# Editing a minibinder against an HTH arsR-type domain-containing protein

The target is an HTH arsR-type domain-containing protein, where HTH stands for helix-turn-helix. The site of interest spans helices, strands and loops, and mixes charged, polar and hydrophobic side chains.

Target sequence: MFHMEQKDYKTEIIIALLKGESHVREIAKNLSINHMMISRKIKELSDENIADYKEKGKNKVYFLKNTIEAKTHIFKAEQYKLIRILGKYPNLREIFEKIQKDKRIKMSLLFGSYAKGIAKPNSDIDVYIETSNKEIKKDTENINSSLSIKIGKYNKSNLLAKEIEKNHIIIKGVEEYYEKHRFFEQT

Starting minibinder, 66 residues: DHYARMLELGRQMRRRVRRARAAGDPEEARRAKRKAEEIERLIEQADGMSPEELEALVRRIRRILQ

The two are predicted to dock like this:
Amino acid sequence: MFHMEQKDYKTEIIIALLKGESHVREIAKNLSINHMMISRKIKELSDENIADYKEKGKNKVYFLKNTIEAKTHIFKAEQYKLIRILGKYPNLREIFEKIQKDKRIKMSLLFGSYAKGIAKPNSDIDVYIETSNKEIKKDTENINSSLSIKIGKYNKSNLLAKEIEKNHIIIKGVEEYYEKHRFFEQT
Amino acid sequence: DHYARMLELGRQMRRRVRRARAAGDPEEARRAKRKAEEIERLIEQADGMSPEELEALVRRIRRILQ
Repeated sequence: MFHMEQKDYKTEIIIALLKGESHVREIAKNLSINHMMISRKIKELSDENIADYKEKGKNKVYFLKNTIEAKTHIFKAEQYKLIRILGKYPNLREIFEKIQKDKRIKMSLLFGSYAKGIAKPNSDIDVYIETSNKEIKKDTENINSSLSIKIGKYNKSNLLAKEIEKNHIIIKGVEEYYEKHRFFEQT
Repeated sequence: DHYARMLELGRQMRRRVRRARAAGDPEEARRAKRKAEEIERLIEQADGMSPEELEALVRRIRRILQ
């Protein structure tokens, strides 16, 4: 696994499409990758039953399908995001390990500057834990003095959830997160 | 974005708690912590507020931070 630093173009496209449907030029621009490479890789995803497109005028607009292949690759993409952020910010490793081991915690998300990849050494580490238990908040804050823990129920209509949705990394509870969003139950 | 602004103000107060602890000033750390907790409670109440109410909340949080 020492070579996980190479970009996985198919996984990066999936991550881009998790933010919404998009076309090849937009994905290529946002990833700073050659648009012909994106076109080839997104066609592979379509052939693999993971992505599809709809016509909007003269352009193909790609989206993620609601298939078992797509779901499996989306969960893999969430693991890829976590691996990538731990590679960039090794100081998160102990924090994430303790959160994952805490059986009281079912779902936890990184957000803020660390999740955006623009954190500085003095940046707060913004973490959300889906709980009403203030003891969990206190215990988790004690792991590291830079932690800023937010708790509550995850309602996508509230302001905290909207802020988290801008950029986040799932520390724990990928399946629970996607159930809360109804991503795979859309119709 | 009013909400993102409020979150940053809360982070600033939490940094004051850390600085007070590092300076060996437990009374200031406790005072700063109470203010941080009040700011966090105010932020939790922001859902459903109008833009005007959110702007007023930002101003209130700024005064606490002072």

None of these binders has been made or tested, so all structures and binding effects are predictions. Each design is compared with its parent, the best design up to that point. Target residues are always labelled as such, and all others belong to the binder.

## Design 1: Arg18 to Asn

Arg18, on helix 1, forms a salt bridge with target Asp124, hydrogen-bonds to the backbone of target Ser145, and rests against target Ser145 and Ser146. The Asn variant's predicted affinity is far lower than the parent's. It has no reliable placement on the target, probably because Asn lacks both the charge and the reach for those contacts.

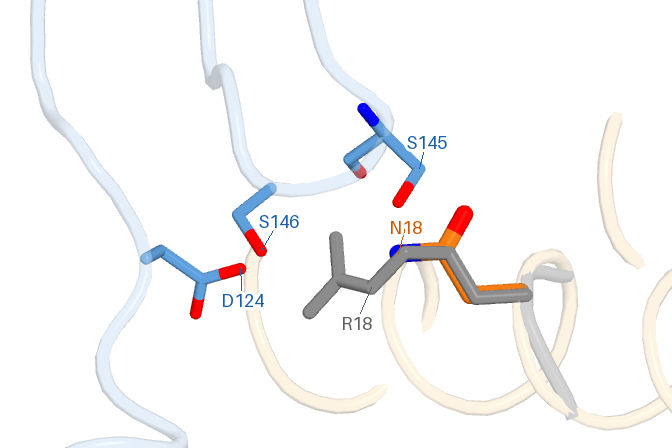
Arg18 to Asn laid onto the parent's pose, with the old side chain gray, the new one orange, and target Asp124, Ser145 and Ser146 blue. In every panel, a dashed line is a polar contact in that particular model; some don't hold up in repeat predictions, and the text doesn't count them.

## Design 2: Arg14 to Phe, Asp47 to Leu, Leu54 to Lys

Arg14, on helix 1, sits near the like-charged target Lys137. The loop residue Asp47 lies against target Asn158 and hydrogen-bonds to the backbone of target Leu159, a residue that Leu54 grazes from helix 3. With these edits, modelled binding comes out much weaker, with no clear pose. Losing the loop's hydrogen bond may matter, but no edit is isolated.

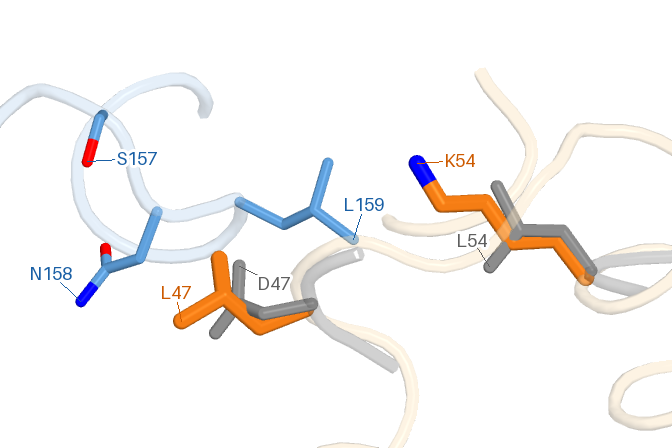
Asp47 to Leu and Leu54 to Lys on the parent's pose, with target Ser157, Asn158 and Leu159.

## Design 3: Arg18 to His

The parent is still the starting design, with Arg18 spanning target Asp124, Ser145 and Ser146. His at this position is predicted to yield a far looser binder. No dependable pose emerges, and the likely reason is the same as for Asn: His is short and mostly neutral.

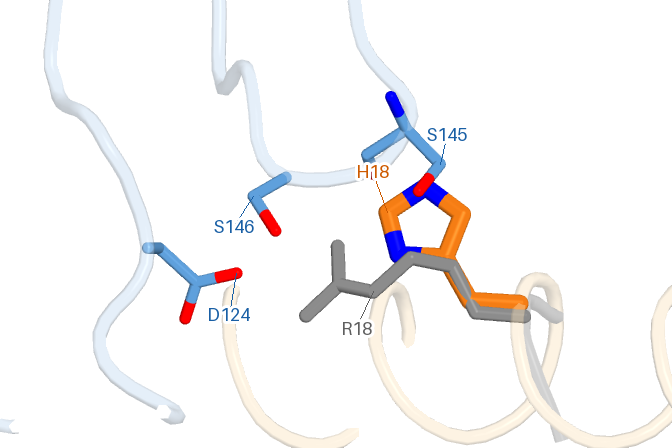
Arg18 to His on the parent's pose, with target Asp124, Ser145 and Ser146.

## Design 4: Tyr3 to Met, Arg18 to Ala

This design changes Tyr3, which sits early in helix 1 against target Leu159, Leu160 and Glu163, along with Arg18, a partner of target Asp124. What follows for computed binding is a large impairment, with no settled pose. The earlier Arg18 results could account for that, so we learn little about Met.

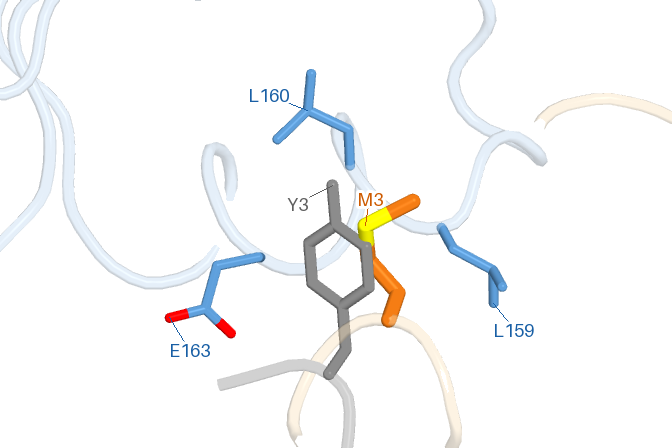
Tyr3 to Met, with target Leu159, Leu160 and Glu163.

## Design 5: Tyr3 to Phe, Glu27 to Ala

Tyr3 covers the target's leucine pair, while Glu27, on helix 2, has no lasting target contact. If you make both edits, predicted binding goes up, and this design becomes the parent. Phe3 keeps the same partners, and Ala27 gains none. Dropping the hydroxyl may suit the hydrophobic patch, though Ala27 could also contribute.

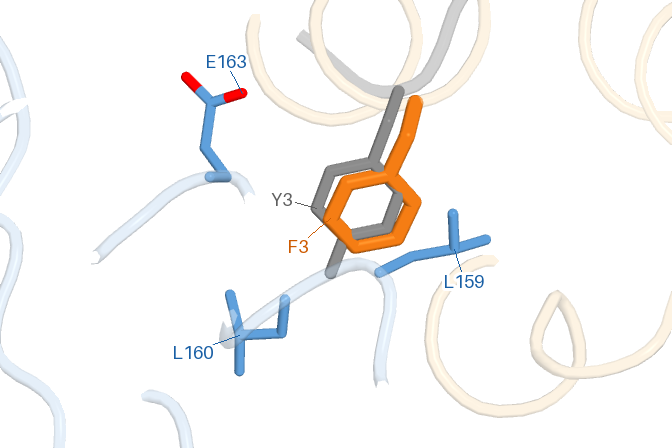
Tyr3 to Phe, with target Leu159, Leu160 and Glu163.

## Design 6: Phe3 to Tyr, Met13 to Gln

Phe3 lies on target Leu159, Leu160 and Glu163, and Met13, on helix 1, is outside the interface. This variant's computed affinity is lower than the parent's. Tyr3 keeps the ring contacts and Gln13 adds none, while Arg18 loses touch with target Ser146. Either edit could be responsible.

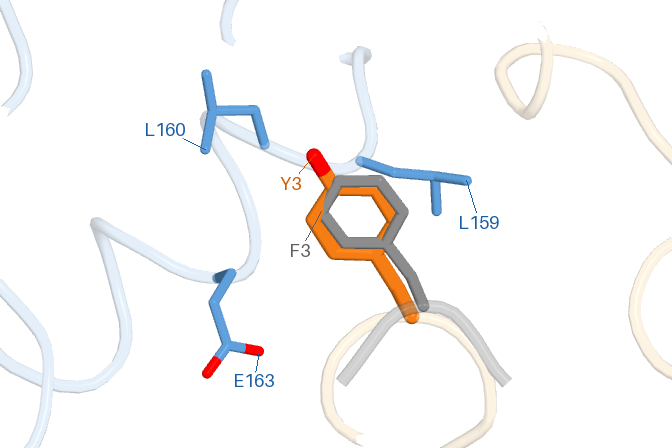
Phe3 to Tyr, with target Leu159, Leu160 and Glu163.

## Design 7: Phe3 to Ser, Arg14 to His, Ala46 to Leu

In this parent, Phe3 covers the leucine patch, Arg14 brushes target Asp124 and Glu141, and Ala46, on helix 2, just reaches target Leu159. With these edits, predicted binding comes out far weaker, and the binder's placement is uncertain. Trading the ring for a small polar side chain is one plausible cause.

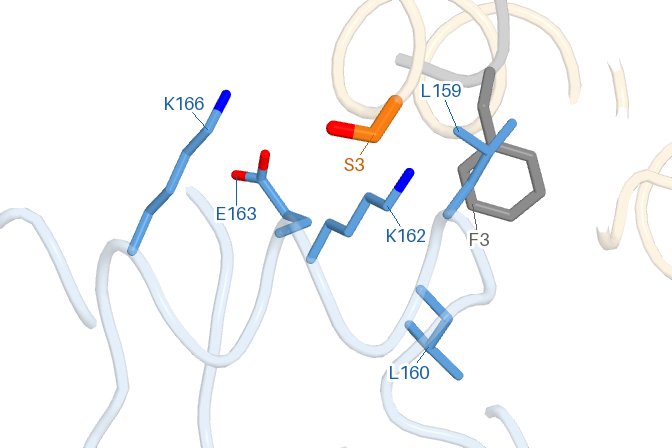
Phe3 to Ser, with target Leu159, Leu160, Lys162, Glu163 and Lys166.

## Design 8: Ala46 to Arg

Ala46 makes only glancing contact with target Leu159. Arg here is expected to yield a much looser binder. No convincing pose remains, which suggests that a long, charged side chain fits poorly beside the target's leucine.

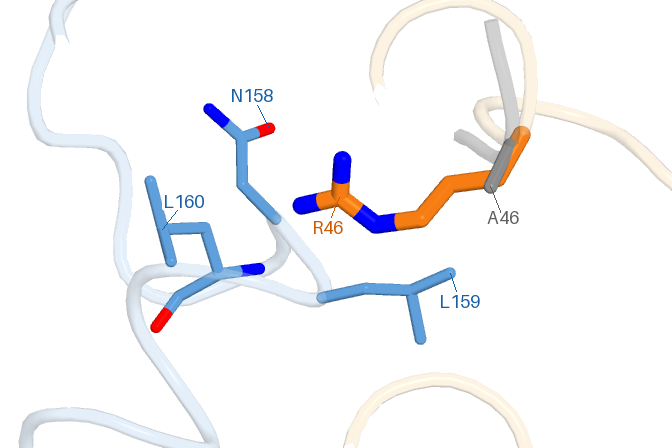
Ala46 to Arg on the parent's pose, with target Asn158, Leu159 and Leu160.

## Design 9: Phe3 to Arg, Arg11 to Pro

The edits replace Phe3 at the leucine patch and Arg11, which leans on target Asp124 and forms a salt bridge with target Asp126. The predicted result is severely impaired binding, without a defined pose. Both edits are suspect: Arg brings charge to a hydrophobic surface, while Pro removes a salt bridge and may kink helix 1.

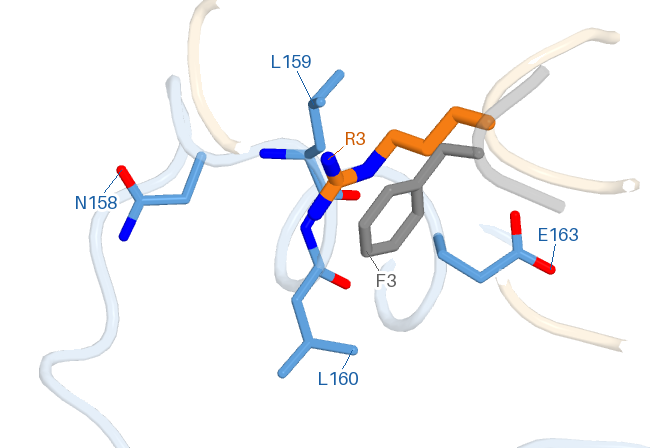
Phe3 to Arg on the parent's pose, with target Asn158, Leu159, Leu160 and Glu163.

## Design 10: Arg15 to Ala, Arg18 to Pro, Ala46 to Tyr

Both arginines pair with target Asp124, and Arg18 also contacts target Ser146 and the backbone of target Asn122. Ala46 borders target Leu159. If you make these edits, modelled binding drops steeply, leaving no trustworthy pose. Losing Arg18 may be enough, with proline in a helix and bulk at position 46 as further risks.

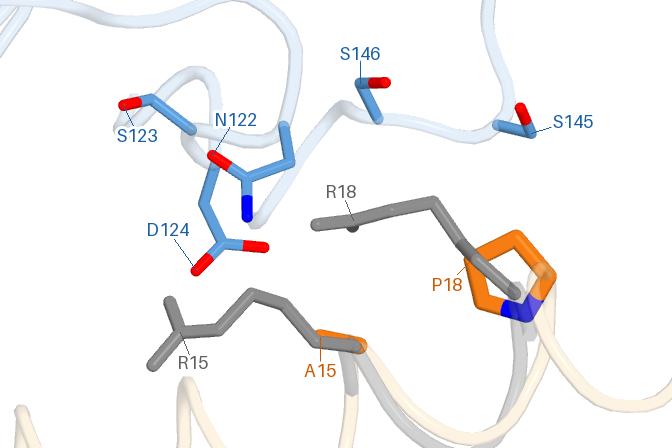
Arg18 to Pro and Arg15 to Ala on the parent's pose, with target Asn122, Asp124 and Ser146.

## Design 11: Phe3 to Leu, Asp47 to Pro

Phe3 and Asp47 both engage target Leu159, the first by packing and the second by a hydrogen bond to its backbone. The variant's predicted affinity is far below the parent's, and its pose is unresolved. Leu may cover the patch less well, or Pro may reshape the loop and forfeit that bond.

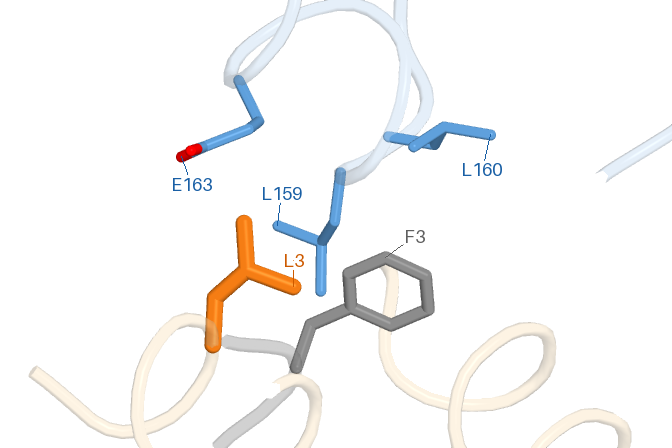
Phe3 to Leu, with target Leu159, Leu160 and Glu163.

## Design 12: Ala4 to Lys

Ala4, on helix 1, lightly touches target Glu163. With Lys there, computed binding comes out weaker than the parent's. Lys4 lands near target Lys116, and Phe3 loses contact with target Glu163. Repulsion and poorer packing seem to outweigh a new salt bridge between Glu40 and target Lys137.

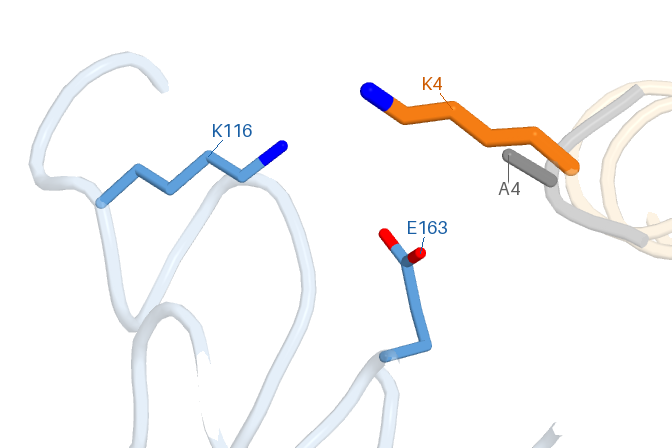
Ala4 to Lys, with target Lys116 and Glu163.

## Design 13: Arg14 to Lys, Arg15 to Tyr, Leu54 to Phe

Arg14 skims target Asp124 and Glu141, Arg15 pairs with target Asp124, and Leu54 grazes target Leu159. Together, the edits are predicted to yield a far looser binder. With no reliable pose, the lost salt bridge cannot be weighed against the added bulk or the switch to Lys.

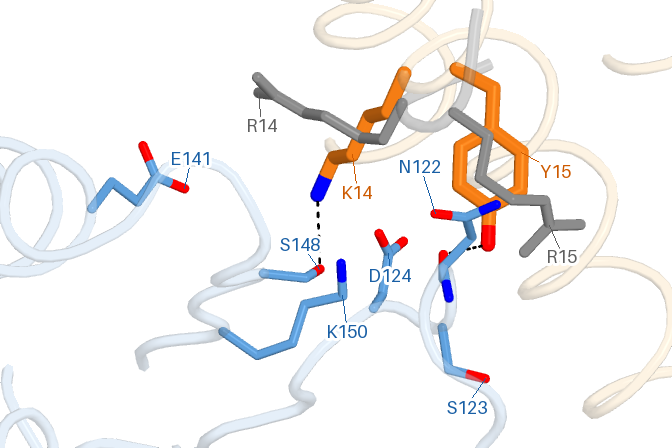
Arg14 to Lys and Arg15 to Tyr, with target Asn122, Asp124, Glu141 and Ser148.

## Design 14: Ala4 to His, Arg11 to Leu

This design alters Ala4, beside target Glu163, and Arg11, which contacts target Asp124 and Asp126. What follows is a large loss of predicted binding, with no firm placement. Leu cannot pair with either aspartate, which is a likely cause, although His4 may also interfere.

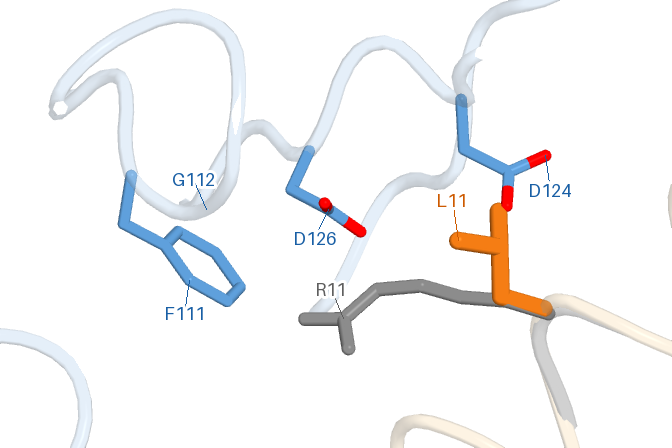
Arg11 to Leu on the parent's pose, with target Phe111, Gly112, Asp124 and Asp126.

## Design 15: Arg5 to Glu

Arg5, early in helix 1, has no persistent target contact. If you make it Glu, predicted binding goes up sharply, and this design becomes the parent.

Glu5 also stays off the target, but Arg14 now forms a salt bridge with target Asp124 and rests on target Ser148. Arg15 gives up its bridge to target Asp124 and settles against target Asn122. The effect looks indirect: an acid near the N-terminus may stabilize this arginine-rich helix by complementing its dipole and easing internal repulsion.

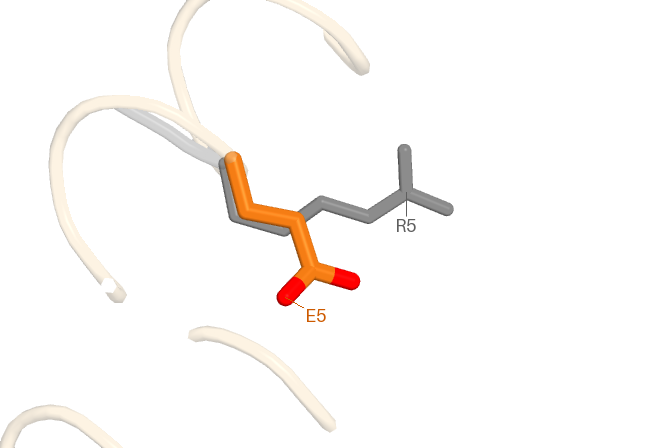
Arg5 to Glu, with no target residue near enough to draw.

## Design 16: Phe3 to Tyr, Met13 to Gln, Glu44 to Asp

Phe3 sits on the leucine patch, while Met13 and the helix 2 residue Glu44 lack steady target contacts. The variant's modelled affinity is about the same as the parent's, so the edits are not kept. Tyr3 retains the ring contacts, Gln13 and Asp44 add none, and Leu54 loses its packing against target Leu159. The contacts don't explain the difference from design 6.

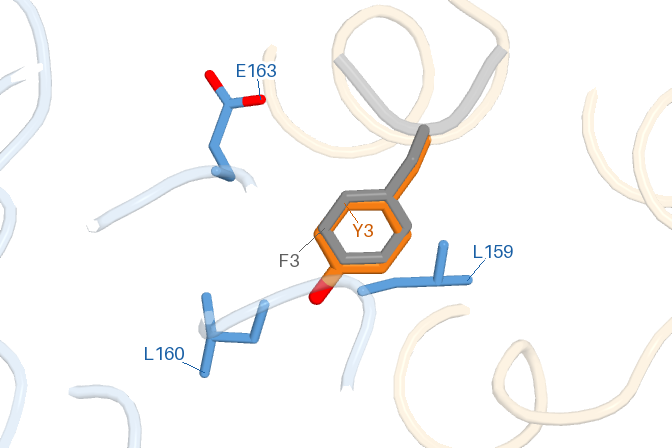
Phe3 to Tyr, beside target Leu159, Leu160 and Glu163.

## Design 17: Gly10 to Gln, Gln12 to Glu, Leu57 to Gln

Gly10 and Gln12 on helix 1, and Leu57 on helix 3, make no consistent target contact. With these edits, predicted binding comes out stronger, and all three carry forward. Gln10 hydrogen-bonds to target Lys150, Glu12 and Gln57 stay outside the interface, and Arg18 lets go of target Ser146. The new bond and the replacement of a flexible glycine may both help, but Gln10 is never tried alone.

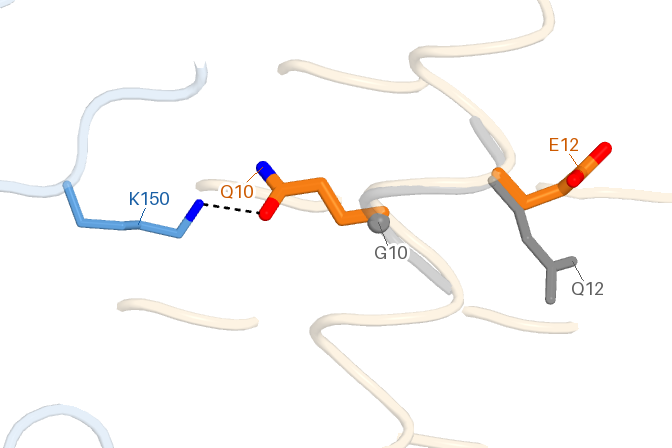
Gly10 to Gln and Gln12 to Glu, with target Lys150.

## Design 18: Phe3 to Tyr, Gln10 to Leu, Glu12 to Gln

Phe3 covers the leucine patch, Gln10 bonds to target Lys150, and Glu12 has no target partner. These edits are computed to yield a looser binder, so the parent stays. Tyr3 keeps the same neighbors and Gln12 gains none, but Leu10 only brushes target Lys150, and Glu40 stops packing against that lysine. Weaker engagement of the lysine is a plausible cause, though the other edits may share in the loss.

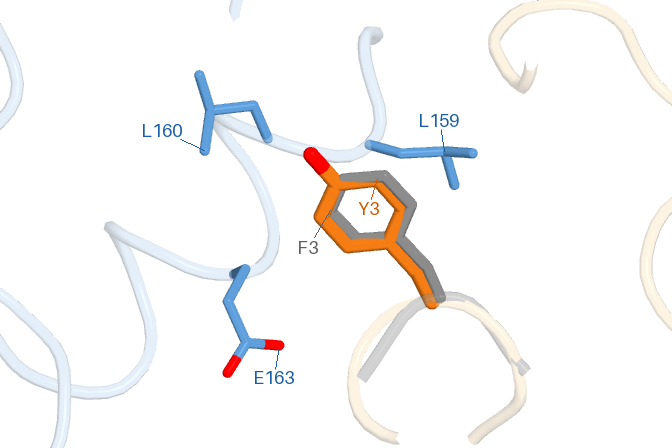
Phe3 to Tyr, shown with target Leu159, Leu160 and Glu163.

## The best design

Design 17 is the best overall, with predicted binding far stronger than the start's and a confidently modelled interface. It carries Tyr3 to Phe, Arg5 to Glu, Gly10 to Gln, Gln12 to Glu, Glu27 to Ala and Leu57 to Gln.

Final sequence: DHFAEMLELQREMRRRVRRARAAGDPAEARRAKRKAEEIERLIEQADGMSPEELEAQVRRIRRILQ

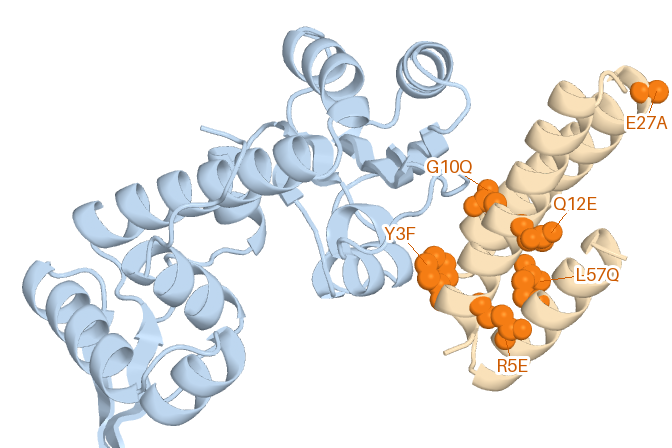
The final complex, with the target pale blue, the binder pale orange, and side chains that differ from the start as orange spheres.

## What this target wants from a binder

The predictions favor arginines along helix 1 facing the target's aspartates: Arg11 for target Asp126, and Arg14 and Arg18 for target Asp124. The evidence is cleanest for Arg18, which also reaches the target backbone and is the only one of these edited alone.

At target Leu159 and Leu160, they favor an aromatic ring at position 3, with Phe possibly ahead of Tyr. Leu54 adds packing, and Asp47 hydrogen-bonds to the target backbone. The best model also gives the target's lysines polar or acidic partners: Gln10 for target Lys150, Glu40 for target Lys137 and Lys150, and Asp1 for target Lys166. Away from the interface, Glu is strongly preferred over Arg at position 5.

The predictions argue against short, neutral residues at position 18, Lys at 4 and Arg at 46. Proline in helix 1, a nonaromatic residue at 3, and replacing Arg11 or Asp47 also look unfavorable, although that evidence comes only from combined edits.